The target was Replication factor A protein 3 from Komagataella.

Target sequence: MNAIRVDASVLGRFTTSPIKLIGKVVHHDSRTAQVESNGKVTVNLASERDEDLQNGYFYEFVGKVKDDGSVQEFSRTSMGNALDERALKVLVQQVHAHSELFY

Starting nanobody, numbered sequentially along the chain: QVQLVEYGGGSVQAGGYLRLSCVASGSTSNIYLTGWYRQAPGKERELVASILSSGSTSYADSVKGRFTISRDNAKNTVYLQMNSLKPEDTAVYYCAALWLGSGFRLYWGQGTQVTVSS

Predicted structure:
């Protein structure tokens, strides 16, 4: 059961499976983060997590898409602050172009 | 840093063939995929074919059965064999590489012109 790599543009297609989302945190509080990932996504943060999010930093969130279009976080991994957002868009496009391997 | 250079463009008659090469130099061990894109005048750049580091390939519907992407890792080169060329294939062809190292980076070549005459 592998999480499917998504961004905001394809997120709504995968409401029944785990997803993984890399994006830049632009704002956060103790409950949510606003994440830029070829569009804006609200991520509902796990309540047991330390407040380690930094604005301007990229994270990979593993989670599930909720009915309201937000993501419920299961876990996250810091990806630093220097990812190329255009490269990330291409990565997501290519995952879905090779869907027989990644779904 | 990665640099990509395309070779093999040119002019051919419809029904003809060309083979494009994309030669990568620099930190090539972190290239996750290489793709060929094309851009006709007045149109957006579109994906034509891509190959992952795993060897998996994907093709646009408009080129399936006519174009073949392949890779020679020893030469850091990705090829696009273009057969049964049509005037609609006329475009500048660009090589792109998605680099996944300590970050994500997208590199483009400068492009090579392909012109197919009827």
């Amino acid at each position: 059961m592998n999480a499917i790599r998504v961004d905001a543009s394809v997120l709504g297609r995968f409401t029944t499976s785990p997803i993984k989302l890399i994006g830049k945190v632009v704002h956060h509080d103790s409950r949510t983060a606003q994440v830029e990932s070829n569009g804006k996504v609200t991520v509902n943060l796990a309540s047991e997590r330390d407040e380690d999010l930094q604005n301007g930093y990229f994270y990979e969130f593993v989670g599930k898409v909720k009915d309201d279009g937000s993501v419920q976080e299961f876990s996250r991994t810091s990806m630093g602050n220097a990812l190329d957002e255009r490269a990330l868009k291409v990565l997501v496009q290519q995952v879905h172009a090779h869907s027989e391997l990644f779904y | 840093q990665v640099q990509l250079v395309e070779y093999g463009g040119g002019s051919v008659q419809a029904g003809g063939y060309l083979r494009l090469s994309c030669v990568a130099s620099g930190s090539t061990s972190n290239i996750y995929l290489t793709g060929w894109y094309r851009q006709a005048p007045g149109k957006e750049r579109e994906l034509v074919a891509s190959i992952l580091s795993s060897g998996s390939t994907s093709y646009a519907d408009s080129v399936k059965g006519r174009f073949t992407i392949s890779r020679d890792n020893a030469k850091n080169t990705v090829y696009l064999q273009m057969n049964s060329l049509k005037p609609e294939d006329t475009a500048v062809y660009y090589c792109a590489a998605l680099w996944l190292g300590s970050g994500f980076r997208l590199y483009w070549g400068q492009g090579t012109q392909v012109t197919v005459s009827s």

All structures, and the effect of each edit on binding, were computed rather than measured.

The first step, S50G+L52I+L98I, was predicted to lose affinity for the target. It removed a hydroxyl in the binder's CDR2 and shifted the branch point of a leucine in both CDR2 and CDR3. Neither design settled into a reliable pose, so contacts could not explain the loss. The starting sequence remained the template.

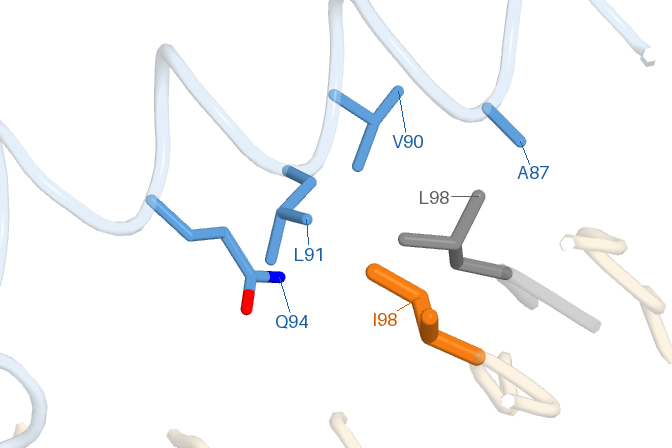
Binder edit L98I near target A87, V90, L91 and Q94, with the old side chain gray, the new one orange and target residues blue. Each close-up shows one of several predicted models, with close polar atoms joined by dashes; the text counts only contacts that most of the models share.

After S58Y+F104M, predicted binding improved, and a credible pose emerged. In CDR2, the binder's Y58 lay against target A97 and H98, while M104 in CDR3 nestled against the helical target residues A87, L88 and L91. Tyrosine offers a broad packing face, and flexible methionine can mould itself to an aliphatic patch, though neither edit could be credited alone. This variant became the template.

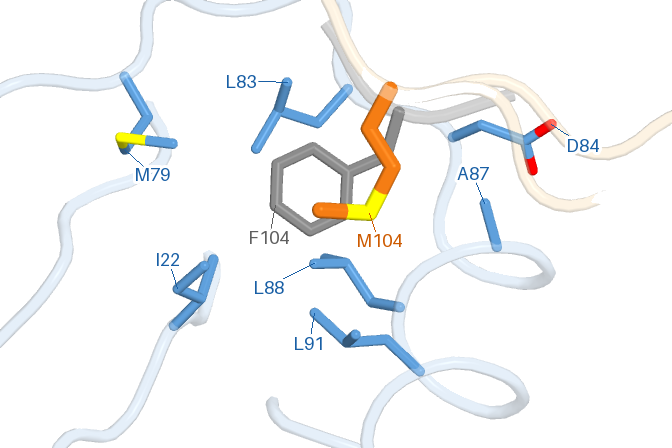
Binder edit F104M with target I22, M79, L83, D84, A87, L88 and L91.

I'd call L33V a predicted winner for binding the target. This CDR1 residue rested on target Q94 both before and after, so the contacts did not explain the gain. The shorter valine may simply have fitted the space more comfortably. V33 was carried forward.

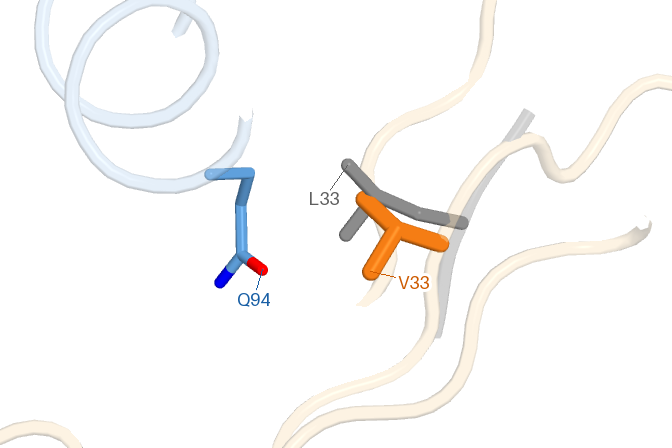
Binder edit L33V beside target Q94.

The Y58F+M104Q variant was predicted to lose much of its affinity. No dependable pose remained, where the template had placed Y58 on target A97 and H98, and M104 on target A87, L88 and L91. A polar amide plausibly suited that greasy patch poorly, but the missing tyrosine hydroxyl could also have mattered. Both edits were dropped.

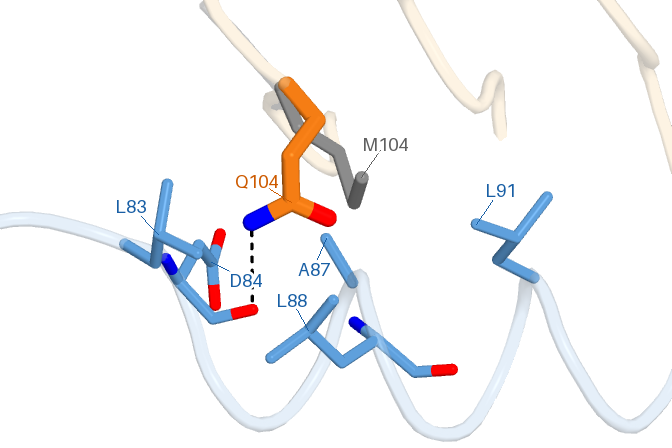
Binder edit M104Q with target L83, D84, A87, L88 and L91.

With S102G, modelled binding remained comparable. Neither serine nor glycine at this CDR3 position made a lasting contact with the target, which probably explained the indifference. The template kept its serine.

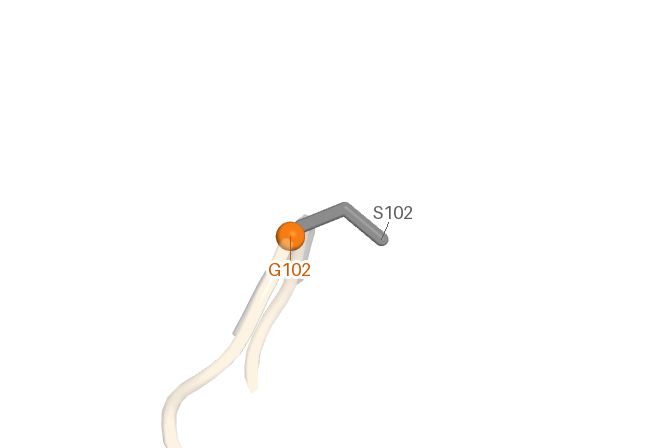
Binder edit S102G, with no target residue near enough to draw.

I'd rate S54A as neutral for predicted binding. The binder's S54, in CDR2, only grazed target L101, and alanine made no consistent contact. So marginal a touch apparently contributed little, and the template was unchanged.

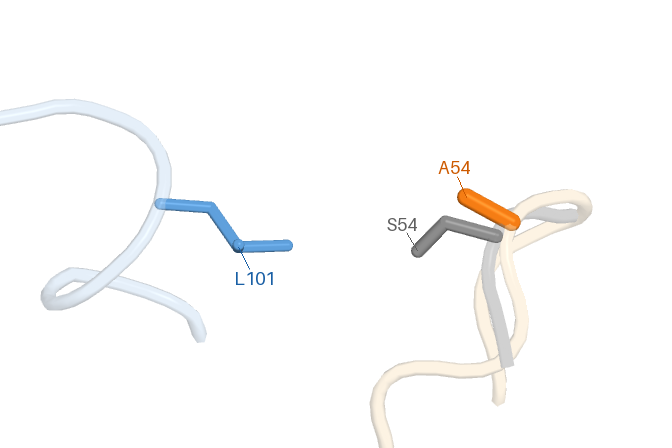
Binder edit S54A beside target L101.

The S54P+L98A variant was expected to lose affinity heavily, and it could not be placed with confidence. The binder's L98 had covered target A87 and L91, a hydrophobic surface that alanine would struggle to reach. Since position 54 had tolerated alanine, the shortened leucine was a natural suspect, but proline also restricts the backbone and might have distorted CDR2. Neither edit was kept.

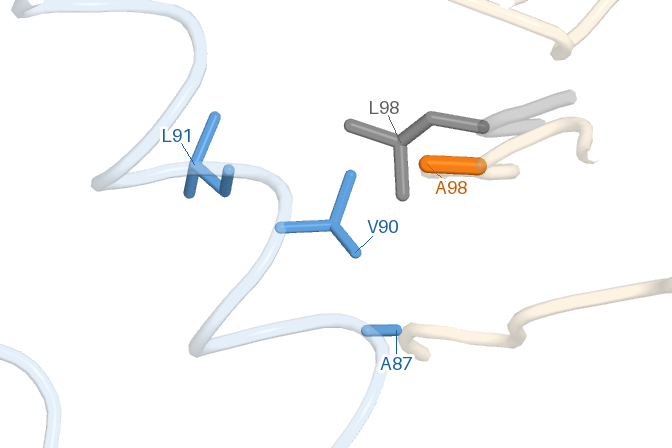
Binder edit L98A with target A87, V90 and L91.

Following S50L+L52S+Y58F, predicted binding deteriorated sharply, leaving no reliable pose. In the template's CDR2, S50 hydrogen-bonded to target Q94 and H98, L52 leaned on target H98 and F102, and Y58 met target A97 and H98. The edits put a hydrocarbon where a hydroxyl had bonded, and a small polar group where leucine had packed against rings. Either mismatch, or the change at 58, could have been responsible. The template stood.

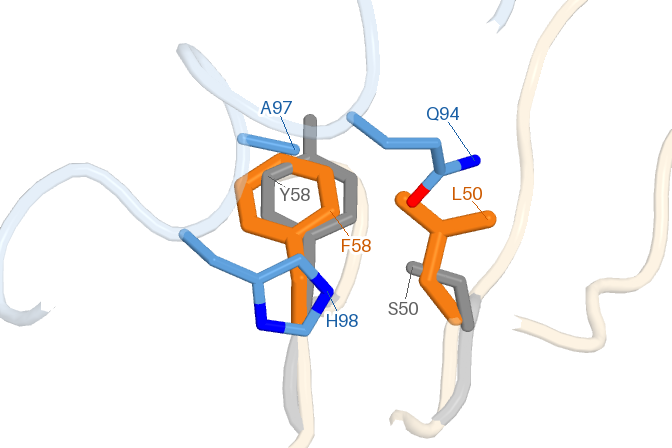
Binder edits Y58F and S50L, laid onto the earlier design's pose, with target Q94, A97 and H98.

I'd call L106T a heavy loser in predicted binding. The binder's L106, in CDR3, had spanned target R86, A87 and V90, whereas threonine reached only the latter two. Elsewhere, binder L47 left target Q93, L52 traded target F102 for E100, and S56 moved its hydrogen bond from target H98 to E100. Binder R45 also came near the like-charged target R86. Leucine's reach therefore seemed to help seat the whole nanobody, and it was retained.

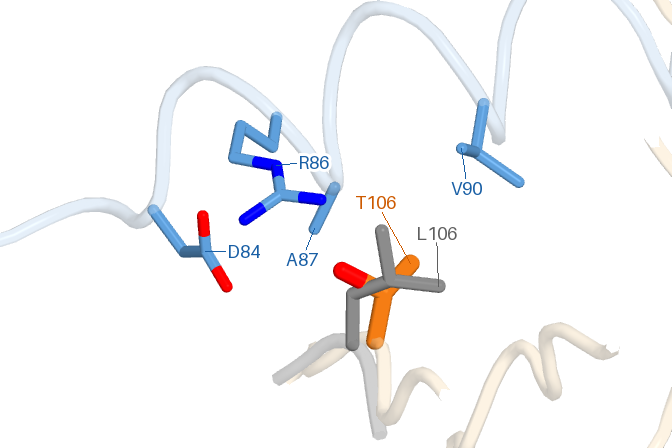
Binder edit L106T with target D84, R86, A87 and V90.

The N30S+Y32F+T57L variant was predicted to gain affinity. In CDR1, the binder's Y32 had only brushed target L91 and F102, but F32 packed properly against both, as might be expected of a nonpolar ring among hydrophobic neighbours. Binder position 30 still had no stable contact, and 57 still just skimmed target H98. The contacts pointed to F32, although this step did not isolate it. All three edits entered the template.

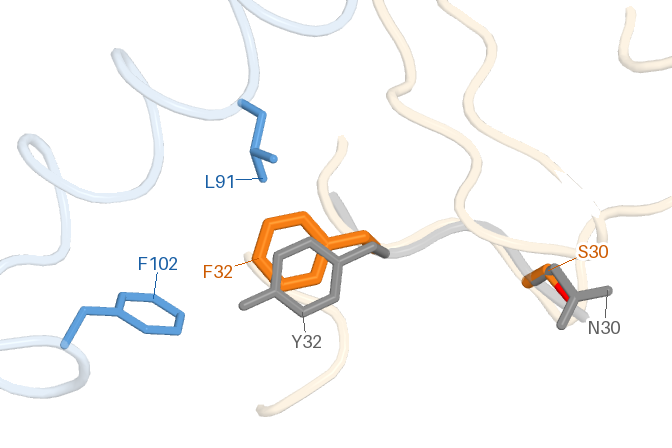
Binder edits Y32F and N30S with target L91 and F102.

On making Y58R, modelled binding deteriorated greatly. Arginine kept tyrosine's packing on target A97 and H98, and added a hydrogen bond to the A97 backbone and a salt bridge to target E100. However, the binder's framework residue Y37 lost its hydrogen bonds to target Q93 and Q94, along with its packing on Q93. The local gains apparently came at the expense of a more valuable fit elsewhere, so Y58 stayed.

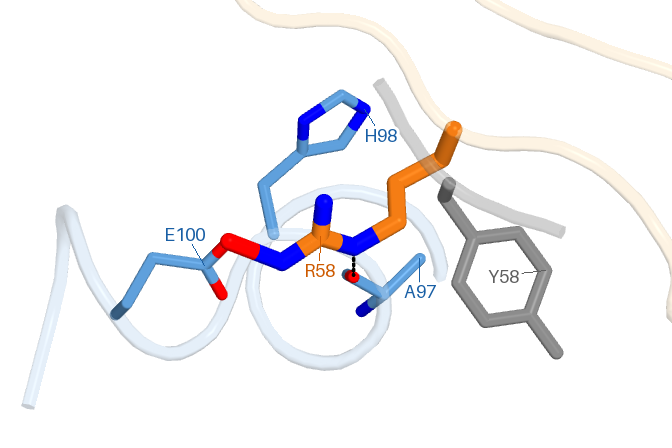
Binder edit Y58R with target A97, H98 and E100.

I'd judge S50P+Y58F a major loser for predicted binding. The model found no convincing pose. Proline could not supply the hydroxyl that binder S50 had offered target Q94 and H98, and might have strained the backbone. Y58F had now accompanied three losses of the pose, but always with other edits, so its own cost remained uncertain. The template was unchanged.

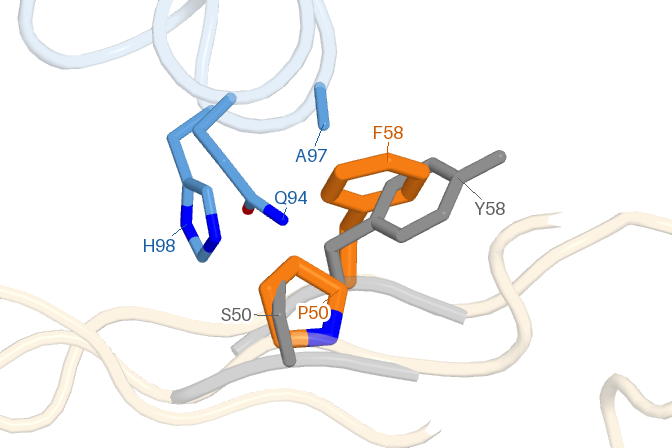
Binder edits Y58F and S50P, laid onto the earlier design's pose, with target Q94, A97 and H98.

The S50R variant was predicted to lose a great deal of affinity. This edit alone was enough to leave the binder without a trustworthy pose. Arginine can donate hydrogen bonds, but it was probably too long, and perhaps too charged, for the spot where serine had bridged target Q94 and H98. It was discarded.

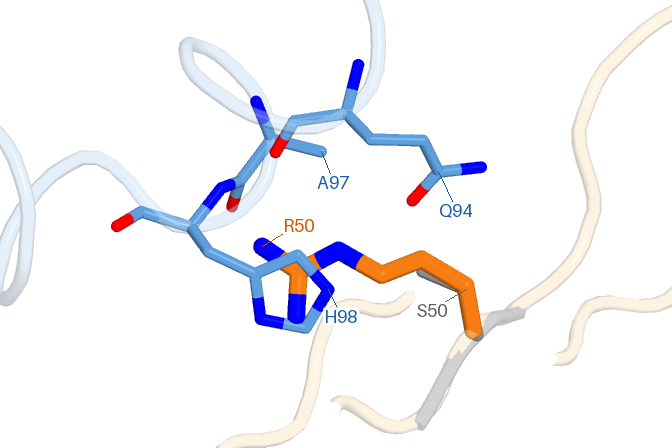
Binder edit S50R, laid onto the earlier design's pose, with target Q94, A97 and H98.

With S50T, computed binding deteriorated, though less severely. Threonine preserved the hydrogen bonds to target Q94 and H98 and added packing on Q94, but binder Y37 lost its own hydrogen bond to that glutamine. Even one extra methyl group seemed to crowd this polar network, and the template kept S50.

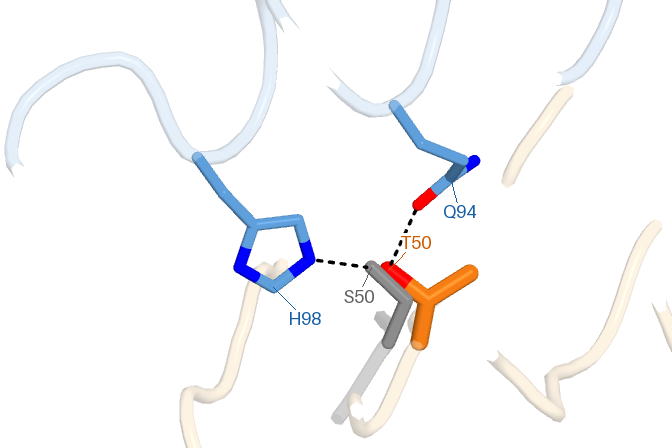
Binder edit S50T with target Q94 and H98.

I'd call V33L+L57T+Y58S a loser by a wide predicted margin. All three binder positions returned to their starting residues. L33 still touched target Q94, T57 still grazed target H98, and S58 contacted target A97 and H98, adding a hydrogen bond to the A97 backbone. Binder Y37, though, stopped packing on target Q93. Undoing the helpful valine and removing a broad ring may both have contributed. None of the reversions was adopted.

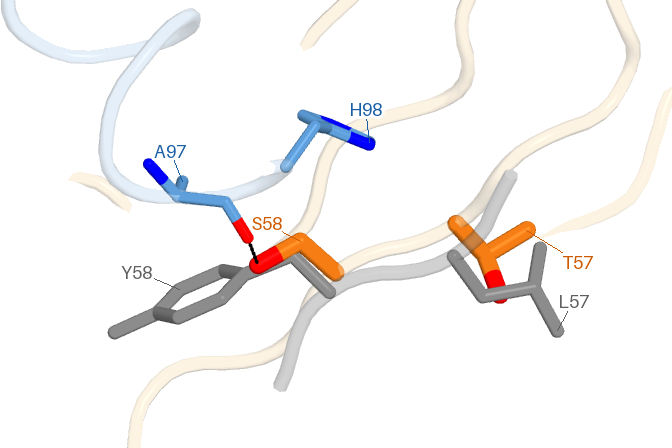
Binder edits Y58S and L57T with target A97 and H98.

The F32Y variant was expected to lose affinity. Restoring the hydroxyl reduced the ring's packing on target L91 and F102 to a glancing touch, and binder Y37 again ceased to pack on target Q93. This single reversion showed that F32 mattered to the prediction, probably because a hydroxyl was unwelcome against that nonpolar pair. Phenylalanine stayed.

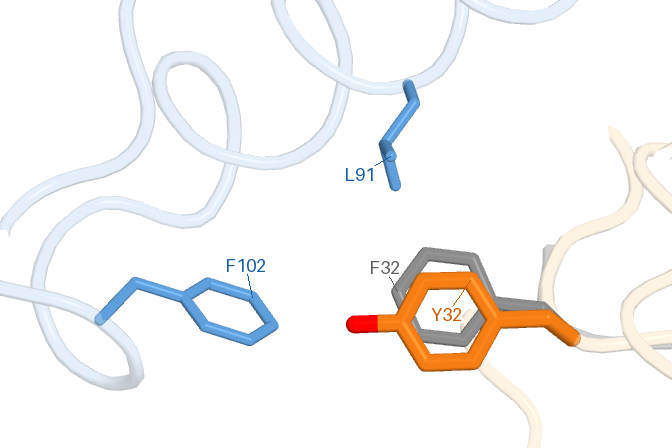
Binder edit F32Y with target L91 and F102.

After F32W+L106Q, predicted binding deteriorated steeply. The binder's W32 kept target L91 and F102 and reached Q94 as well. Its Q106, like the earlier threonine, held target A87 and V90 but missed R86, and binder Y37 lost its packing on target Q93. A polar residue at 106 was a plausible cause, although tryptophan's bulk could not be cleared. The template stood.

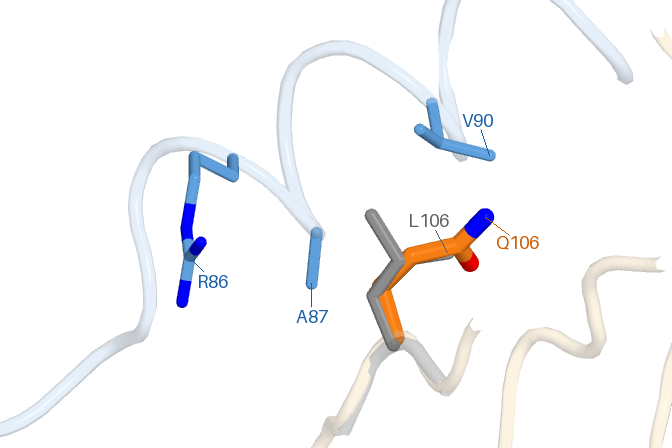
Binder edit L106Q with target R86, A87 and V90.

I'd rate S56T+L106W a severe loser for modelled binding. No well-defined pose survived. In the template, S56 in CDR2 had hydrogen-bonded to target H98 and rested on target L101, while L106 lay across target R86, A87 and V90. Both replacements added bulk, so crowding at either site was possible. Neither was kept.

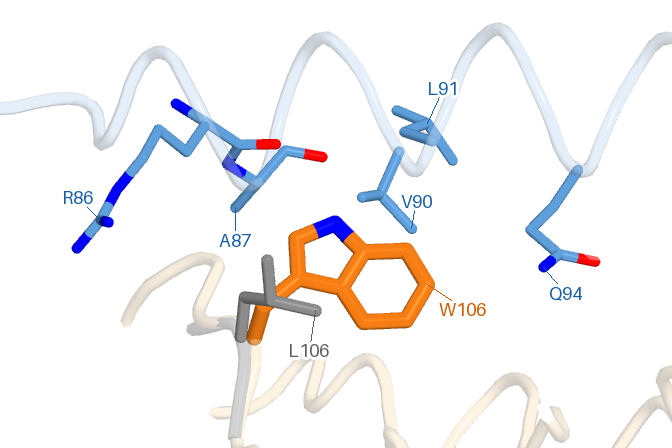
Binder edit L106W, laid onto the earlier design's pose, with target R86, A87, V90, L91 and Q94.

The best design overall was the template from the tenth step, which carried N30S+Y32F+L33V+T57L+S58Y+F104M. It was predicted to bind far better than the start, although its modelled interface was only moderately confident.

Final sequence: QVQLVEYGGGSVQAGGYLRLSCVASGSTSSIFVTGWYRQAPGKERELVASILSSGSLYYADSVKGRFTISRDNAKNTVYLQMNSLKPEDTAVYYCAALWLGSGMRLYWGQGTQVTVSS

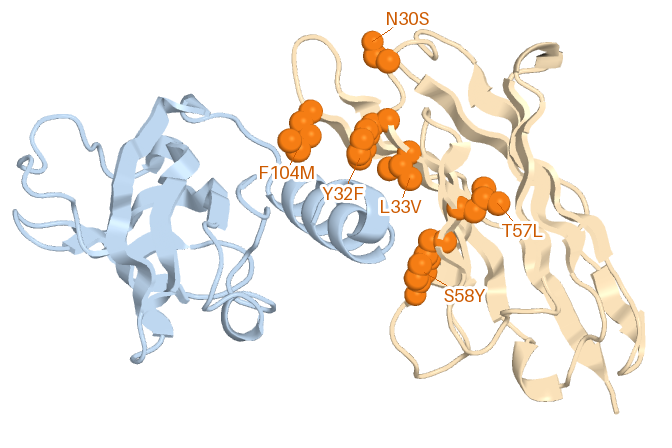
The whole final complex, with the target pale blue, the binder pale orange and the side chains that differ from the start as orange spheres.

Taken together, the predictions favored nonpolar side chains of well-matched size along the target's mostly helical stretch from R86 to F102. Binder L98, M104 and L106 covered the patch formed by target R86, A87, L88, V90 and L91. Leucine at 106 had the most direct support, since 98 and 104 were only changed alongside other positions. Binder F32 and L52 shared target F102, with phenylalanine preferred to tyrosine at 32, and compact V33 was preferred to leucine against target Q94.

At the target's polar Q93, Q94 and H98, the predictions favored precisely placed hydroxyls. Binder S50 bonded to Q94 and H98, S56 to H98, and framework Y37 to both glutamines, with L47 packing on Q93. Binder Y58 supplied a ring against target A97 and H98. Positions 54 and 102 of the binder tolerated the small substitutions tried alone.

The predictions argued against anything larger than serine at binder position 50, a polar residue at 106, a ring hydroxyl at 32 and arginine at 58. They also argued against gaining local contacts while loosening Y37 from target Q93 and Q94, since every variant that made this trade had weaker predicted binding.